# Designing a minibinder against a MerR-type protein

The surface covered by this minibinder lay mostly on helices of its target, an HTH MerR-type domain-containing protein. Aromatic and other nonpolar side chains sat there alongside glutamates, glutamines and a few basic residues.

Target sequence: MLTIKKASEKVEVPVSTIRYYDNEGLLPFIKRDENGYRMFKEEDLFWLELIGCMRATGMSIETLRHVAQLHMKGDNTLEERTRIFRDHQKKLQKQKQDIDMALEKLTKKMKMLDGEISVENPSQI

Starting binder, 75 residues: GDDDDDEEEEKRAKAAQRSLFSRFLAAKKIKDPDEREREKSKVFASLRRLFRSIQNPITPVSIAIFYAKLMSLSS

Predicted structure:
């Protein structure tokens, strides 16, 4: 098991951020040693990285807290936890689709501009 | 193009998850508590490496679902 400092180094998340997650109720399953210091297992390191990824893609702290609370309630909440992540996935798929459409329009415009340049300045050779 | 690369990445991630699931089930059957915890830790370490290797922002969500399944089996 790892201390908060070693966990922070391994997952590249600041200690202050890990403490913030704990204070927000995102780490209810973290064990403490005999002196009260937080101890992290490998599965807890994954959860820290997952929080960062979900936050970066727009998932709220409140939603992540709800997932953590559901986990503490036991295996009968697995379906609801899965649904929360699937709903987030659907949101990201929609965002990607919108970006892809915008990029396609930009690509077409750039090809038209290249064609206009070629026609206006034909090769003399 | 890029959509085809995302689909192939998703297939590879699913294959890796199936392999990790088999390793996790095998680890649960280990009688020695210290060896069992070491093997479980290796599975989660491998899952973290898979997660970090993913370029598509959507694929990590499927890995999150897989993680939730593993944590449920650990209880």
């Amino acid at each position: 098991m790892l201390t908060i400092k070693k966990a922070s180094e391994k997952v590249e998340v600041p200690v202050s951020t890990i403490r913030y997650y704990d204070n927000e109720g995102l780490l209810p399953f973290i064990k403490r040693d005999e002196n009260g210091y937080r101890m992290f297992k490998e599965e807890d390191l994954f959860w820290l990285e997952l929080i960062g990824c979900m936050r970066a893609t727009g998932m709220s702290i409140e939603t992540l807290r709800h997932v953590a609370q559901l986990h503490m309630k036991g295996d009968n909440t697995l379906e609801e936890r899965t649904r929360i992540f699937r709903d987030h996935q659907k949101k990201l798929q929609k965002q990607k689709q919108d970006i892809d459409m915008a990029l396609e329009k930009l690509t077409k415009k750039m090809k038209m501009l290249d064609g206009e340049i070629s026609v206006e300045n034909p090769s003399q050779i | 193009g890029d959509d085809d690369d995302d689909e192939e990445e998703e297939k590879r991630a699913k294959a890796a998850q199936r392999s990790l699931f088999s390793r996790f089930l095998a680890a649960k059957k280990i009688k020695d508590p210290d060896e069992r915890e070491r093997e479980k830790s290796k599975v989660f370490a491998s899952l973290r490496r898979l997660f970090r290797s993913i370029q598509n922002p959507i694929t990590p969500v499927s890995i999150a679902i897989f993680y939730a399944k593993l944590m449920s089996l650990s209880s």

All structures and binding outcomes described here were predicted by computer, and none was measured in an experiment. A script chose the substitutions, and each mutant of the binder was built from, and compared with, the running best.

1. The first mutant combined Ala64Leu and Tyr67Phe in the binder's third helix. Ala64 had touched target Leu50 and Phe85, while Tyr67 lay against target Glu43, Phe46 and Trp47 and hydrogen-bonded to the Glu43 backbone. The calculation strongly disfavored the pair. Leucine also reached target Met54, and phenylalanine kept the ring contacts without the hydrogen bond. Crowding, the missing hydroxyl or both could have been responsible.

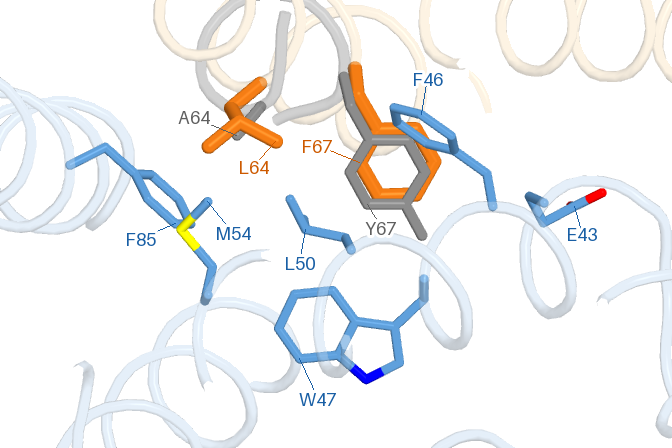
Ala64Leu and Tyr67Phe, with old side chains in gray, new ones in orange, and target Glu43, Phe46, Trp47, Leu50, Met54 and Phe85 in blue. The close-ups each come from a single predicted structure, whose polar contacts are dashed; the discussion ignores those that don't recur across predictions.

2. Phe44His and Leu47Ile changed the second helix, where Phe44 had rested on target Glu42 and Glu43, and Leu47 on target Phe46. This mutant came out far behind in the prediction. Isoleucine still met Phe46, but histidine kept only Glu43, and binder Tyr67 lost target Trp47. Either new shape may have loosened this cluster.

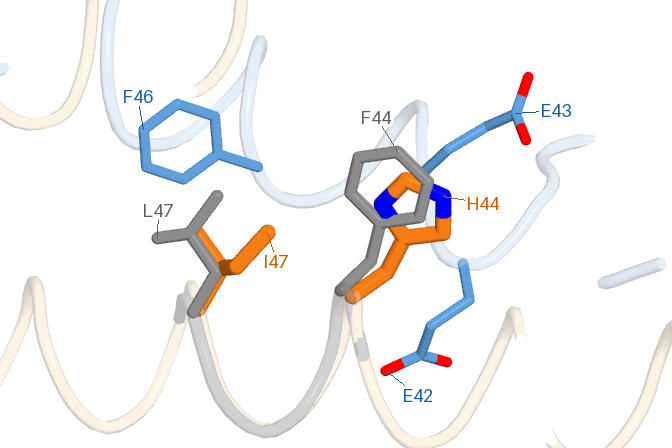
Phe44His and Leu47Ile beside target Glu42, Glu43 and Phe46.

3. Ala64Leu was next tried alone, enlarging the side chain that faced target Leu50 and Phe85. It was disfavored by the calculation. Leucine again added target Met54, while binder Lys69 lost target Leu78, so the bulk may have displaced the helix. The penalty was milder than in the first mutant, suggesting that Tyr67Phe had carried its own cost.

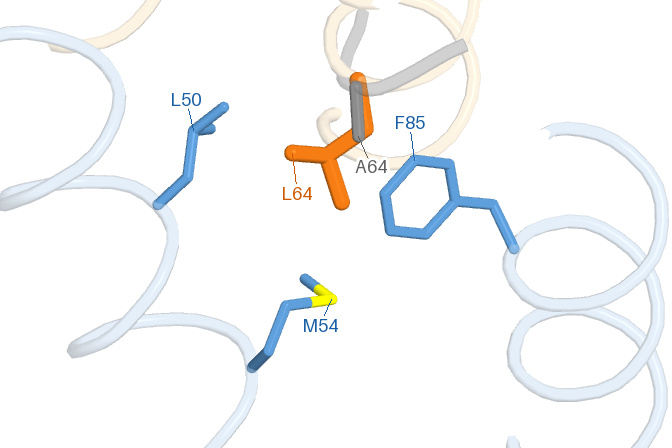
Ala64Leu with target Leu50, Met54 and Phe85.

4. Ala45Gln lengthened a second-helix side chain that touched target Glu42. The prediction was about level, and the starting design remained the running best. Glutamine met the same glutamate without forming a hydrogen bond, so its amide apparently offered little.

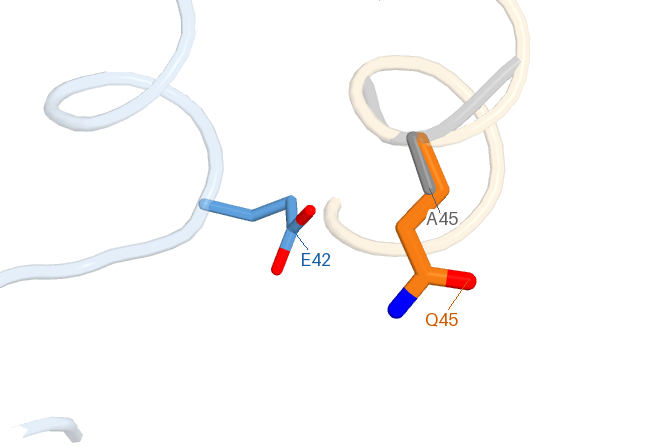
Ala45Gln next to target Glu42.

5. Val61Ser replaced a third-helix valine that sat against target Met54, Phe85 and Gln89. The calculation strongly favored it, making this the running best. Serine touched only Gln89, but binder Ile58 gained a backbone hydrogen bond to that glutamine. A small polar residue may have let this end of the helix settle better in its existing surroundings.

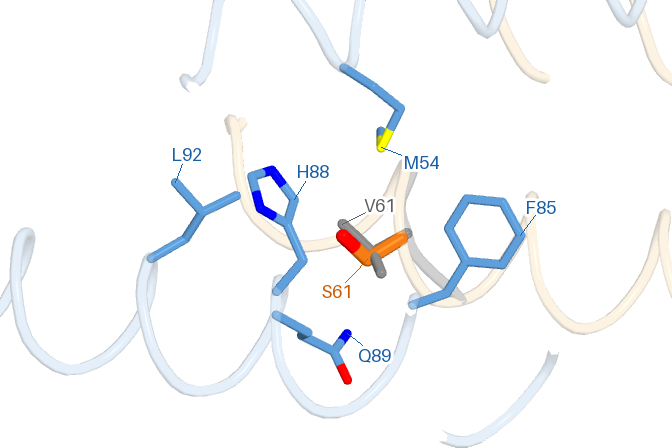
Val61Ser among target Met54, Phe85, His88, Gln89 and Leu92.

6. Asp3Gln and Tyr67Val came together. Asp3, in the first helix, had formed a salt bridge with target Lys96 near the like-charged target Asp100, and Tyr67 had spanned target Glu43, Phe46 and Trp47. The prediction put this mutant far behind. Glutamine found no stable partner, valine kept only Phe46, and binder Ser72 lost its hydrogen bond to target Arg81. Both substitutions removed interactions, so either could account for the drop.

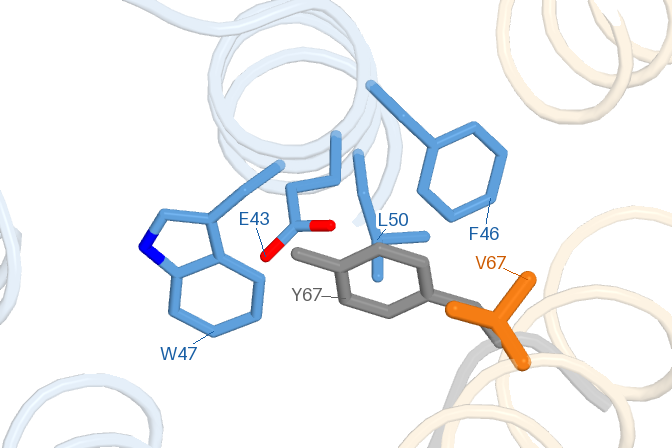
Tyr67Val with target Glu43, Phe46, Trp47 and Leu50.

7. Ile58Val removed one carbon from a third-helix residue lying along target Gln89, Leu92 and Gln93. It came out behind in the prediction. Valine retained those neighbors and the backbone hydrogen bond to Gln89, so the contacts offered no clear explanation.

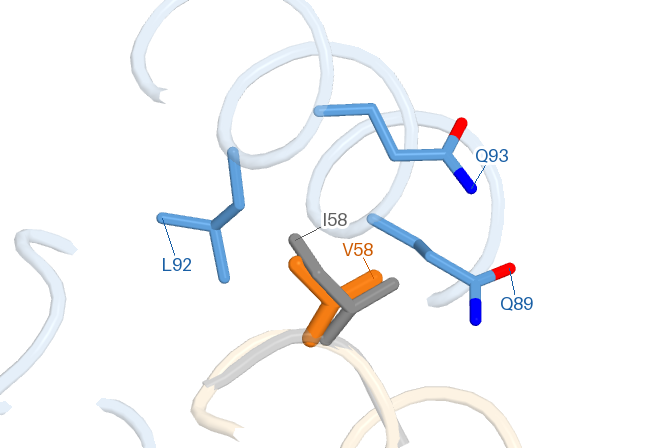
Ile58Val alongside target Gln89, Leu92 and Gln93.

8. Ile65Leu moved the branch point of a third-helix side chain seated on target Thr82, Phe85 and Arg86. The change was heavily disfavored by the calculation. Leucine met the same residues, but the hydrogen bonds from binder Ile58 to target Gln89 and binder Ser72 to target Arg81 disappeared. The new shape may have nudged the whole helix.

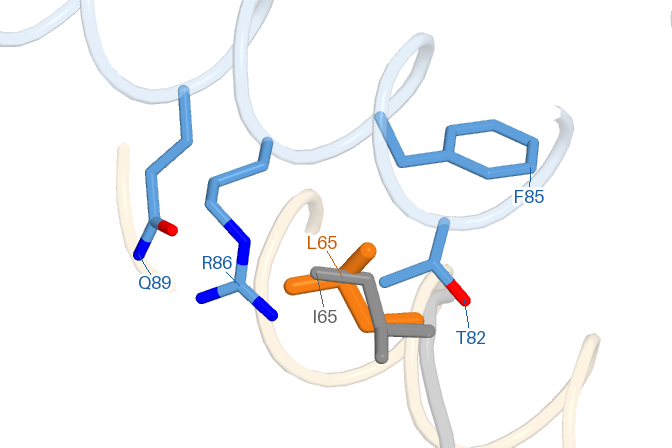
Ile65Leu with target Thr82, Phe85, Arg86 and Gln89.

9. Pro57Lys altered the loop before the third helix, where proline had only grazed target Leu92. In the prediction, the mutant fell far behind. Lysine made contact with target Thr57, which did not explain the loss. Proline restricts backbone motion and may have helped position the helix.

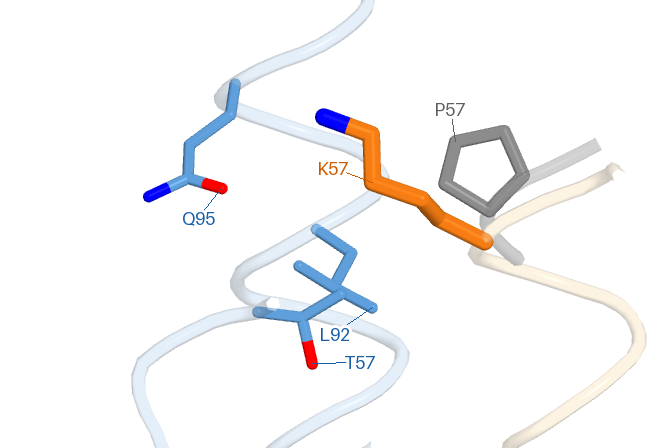
Pro57Lys near target Thr57, Leu92 and Gln95.

10. Arg48Ala shortened a second-helix residue that had formed salt bridges with target Glu42 and Glu49, hydrogen-bonded to the backbone of target Lys10, and leaned on target Leu45 and Phe46. The calculation disfavored it by a wide margin. Alanine kept only Phe46, and losing the charge pairing with this acidic patch probably mattered.

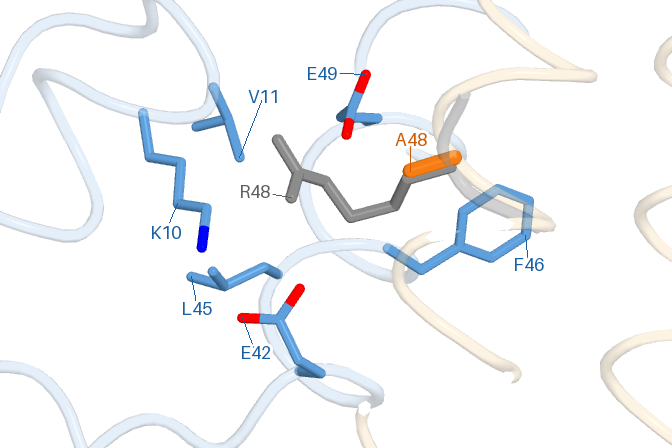
Arg48Ala with target Lys10, Glu42, Leu45, Phe46 and Glu49.

11. Leu47Met placed a more flexible side chain where leucine had met target Phe46. It finished far behind the running best in the prediction. Methionine still touched Phe46, while binder Asp6 gained a salt bridge to target Lys96 and binder Ile58 lost its hydrogen bond to target Gln89. The cause was unclear, though leucine's shape may have fitted the ring better.

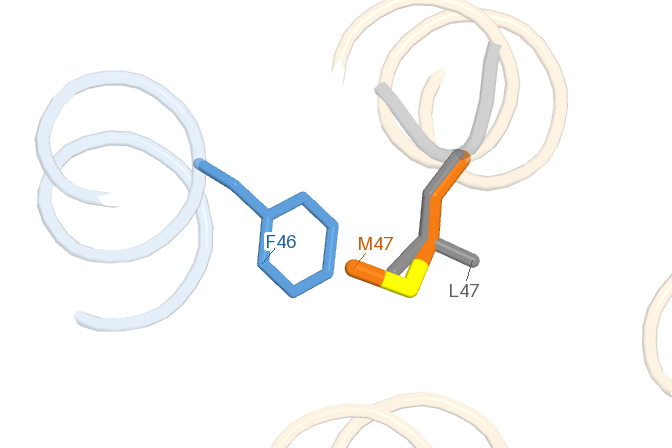
Leu47Met beside target Phe46.

12. Tyr67Leu exchanged the ring that contacted target Glu43, Phe46 and Trp47 for an aliphatic side chain. The calculation strongly disfavored this mutant. The binder could not be placed reliably, leaving no new contacts to read. Together with the phenylalanine and valine mutants, this suggested that both ring and hydroxyl were useful.

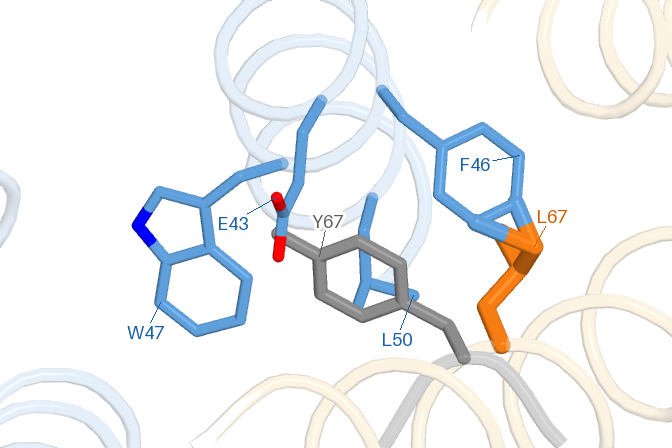
Tyr67Leu with target Glu43, Phe46, Trp47 and Leu50.

13. Arg48Ile put a branched, nonpolar residue in place of the arginine bridging target Glu42 and Glu49. It came out far behind in the prediction, with no dependable binding arrangement. Like alanine, isoleucine carries no charge, and its greater bulk apparently could not compensate.

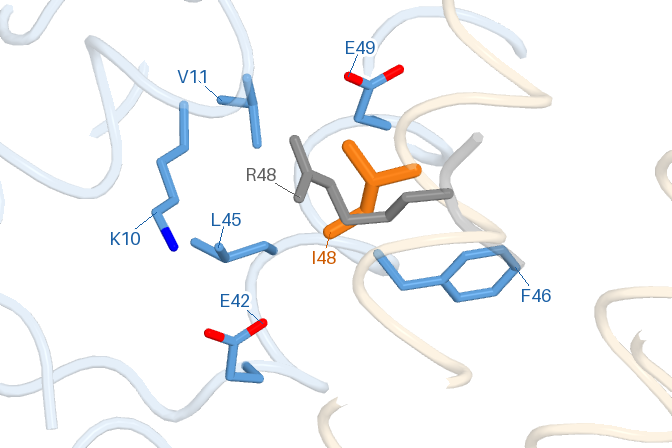
Arg48Ile with target Lys10, Glu42, Leu45, Phe46 and Glu49.

14. Phe44Lys and Ile65Asp introduced charges where Phe44 had touched target Glu42 and Glu43, and Ile65 had touched target Thr82, Phe85 and Arg86. The pair was sharply disfavored by the calculation, and the binder's position became uncertain. Burying aspartate against Phe85 would plausibly be costly, but neither substitution was tested alone.

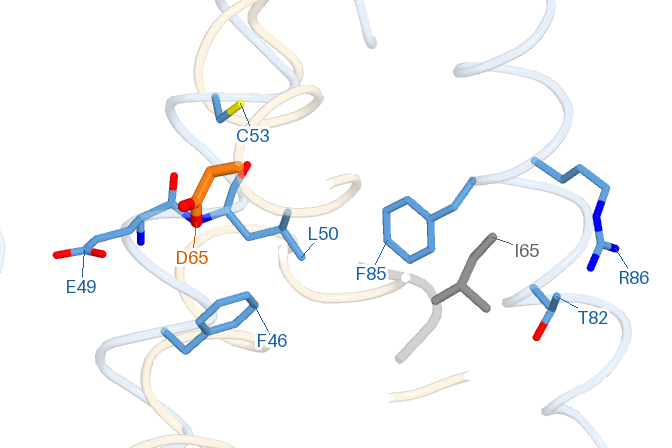
Ile65Asp, laid onto the earlier design's pose, with target residues including Thr82, Phe85 and Arg86.

15. Phe51Leu and Ala68Leu changed the second and third helices. Phe51 had covered target Phe46, Glu49, Leu50 and Cys53, whereas Ala68 scarcely reached target Leu78 and Arg81. This mutant came out ahead in the prediction, and both substitutions joined the running best. Leu51 kept the same partners, and Leu68 settled against target Arg81 and Phe85, although binder Ile58 and Ser72 lost their hydrogen bonds to the target. Filling space at position 68 or easing the fit at 51 could have supplied the gain.

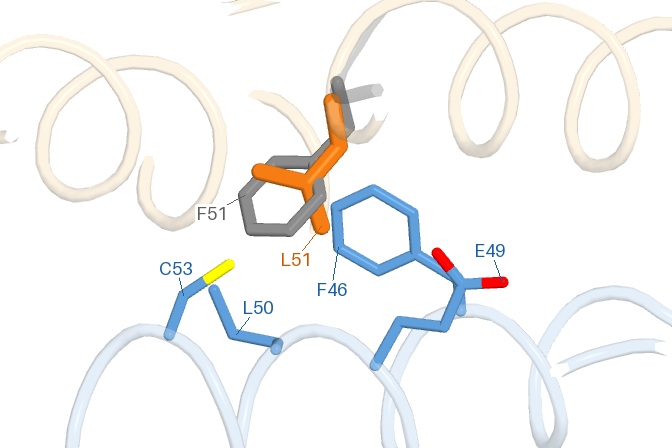
Phe51Leu among target Phe46, Glu49, Leu50 and Cys53.

16. Ser61Val and Ala64Gly restored the original valine where serine had touched target Gln89, and removed the methyl group facing target Leu50 and Phe85. The calculation showed no clear preference, so the running best stood. Valine regained target Met54 and Phe85, while glycine hardly reached its neighbors. Since serine had been strongly favored earlier, glycine may have made room for valine, or the intervening substitutions may have changed the fit.

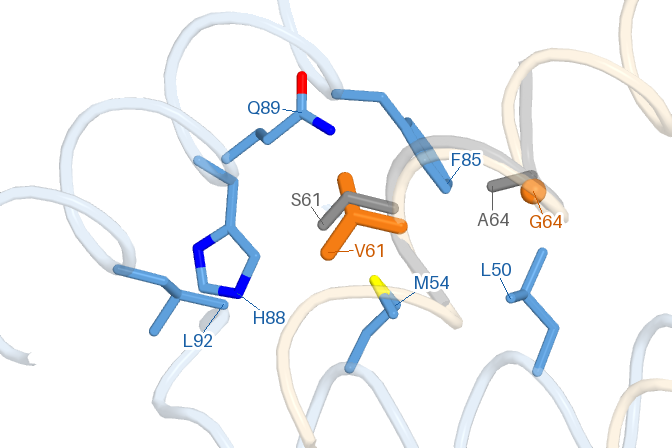
Ser61Val and Ala64Gly with target Leu50, Met54, Phe85 and Gln89.

The best design overall carried Phe51Leu, Val61Ser and Ala68Leu. It came out far ahead of the start in the prediction, with a confidently modelled interface.

Final binder sequence: GDDDDDEEEEKRAKAAQRSLFSRFLAAKKIKDPDEREREKSKVFASLRRLLRSIQNPITPSSIAIFYLKLMSLSS

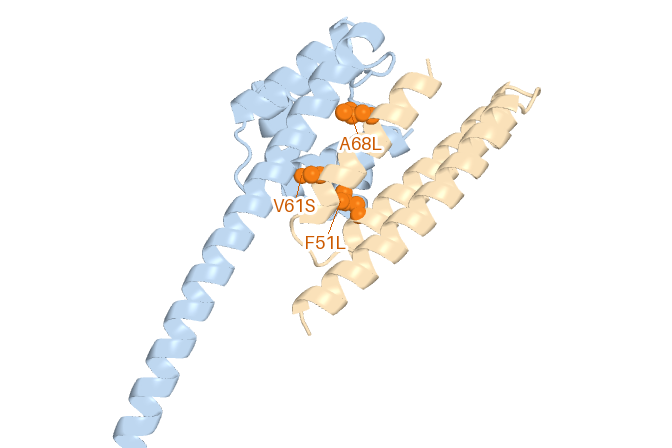
The final complex, with the target in pale blue, the binder in pale orange, and side chains that differ from the start as orange spheres.

Against this target, the predictions favored close nonpolar packing around its Phe46 and Phe85, supported by charge pairing. Near target Phe46, they preferred a binder with leucine at 47, tyrosine at 67 for its ring and hydrogen bond, and arginine at 48 to bridge target Glu42 and Glu49. Binder Phe44 also belonged to this cluster, though it was only changed alongside other residues.

Along the target helix bearing Phe85, the calculation favored isoleucine at binder positions 58 and 65, proline at 57 in the preceding loop, and a small residue at 64. Serine was preferred at 61, at least in the starting background, and leucines at 51 and 68 were favored as a pair. The predictions argued against removing the charge at 48, replacing the tyrosine at 67 or adding bulk at 64. Even conservative swaps at 47, 58 and 65 were disfavored despite keeping the same neighbors, suggesting that side-chain shape mattered as well as nonpolar character.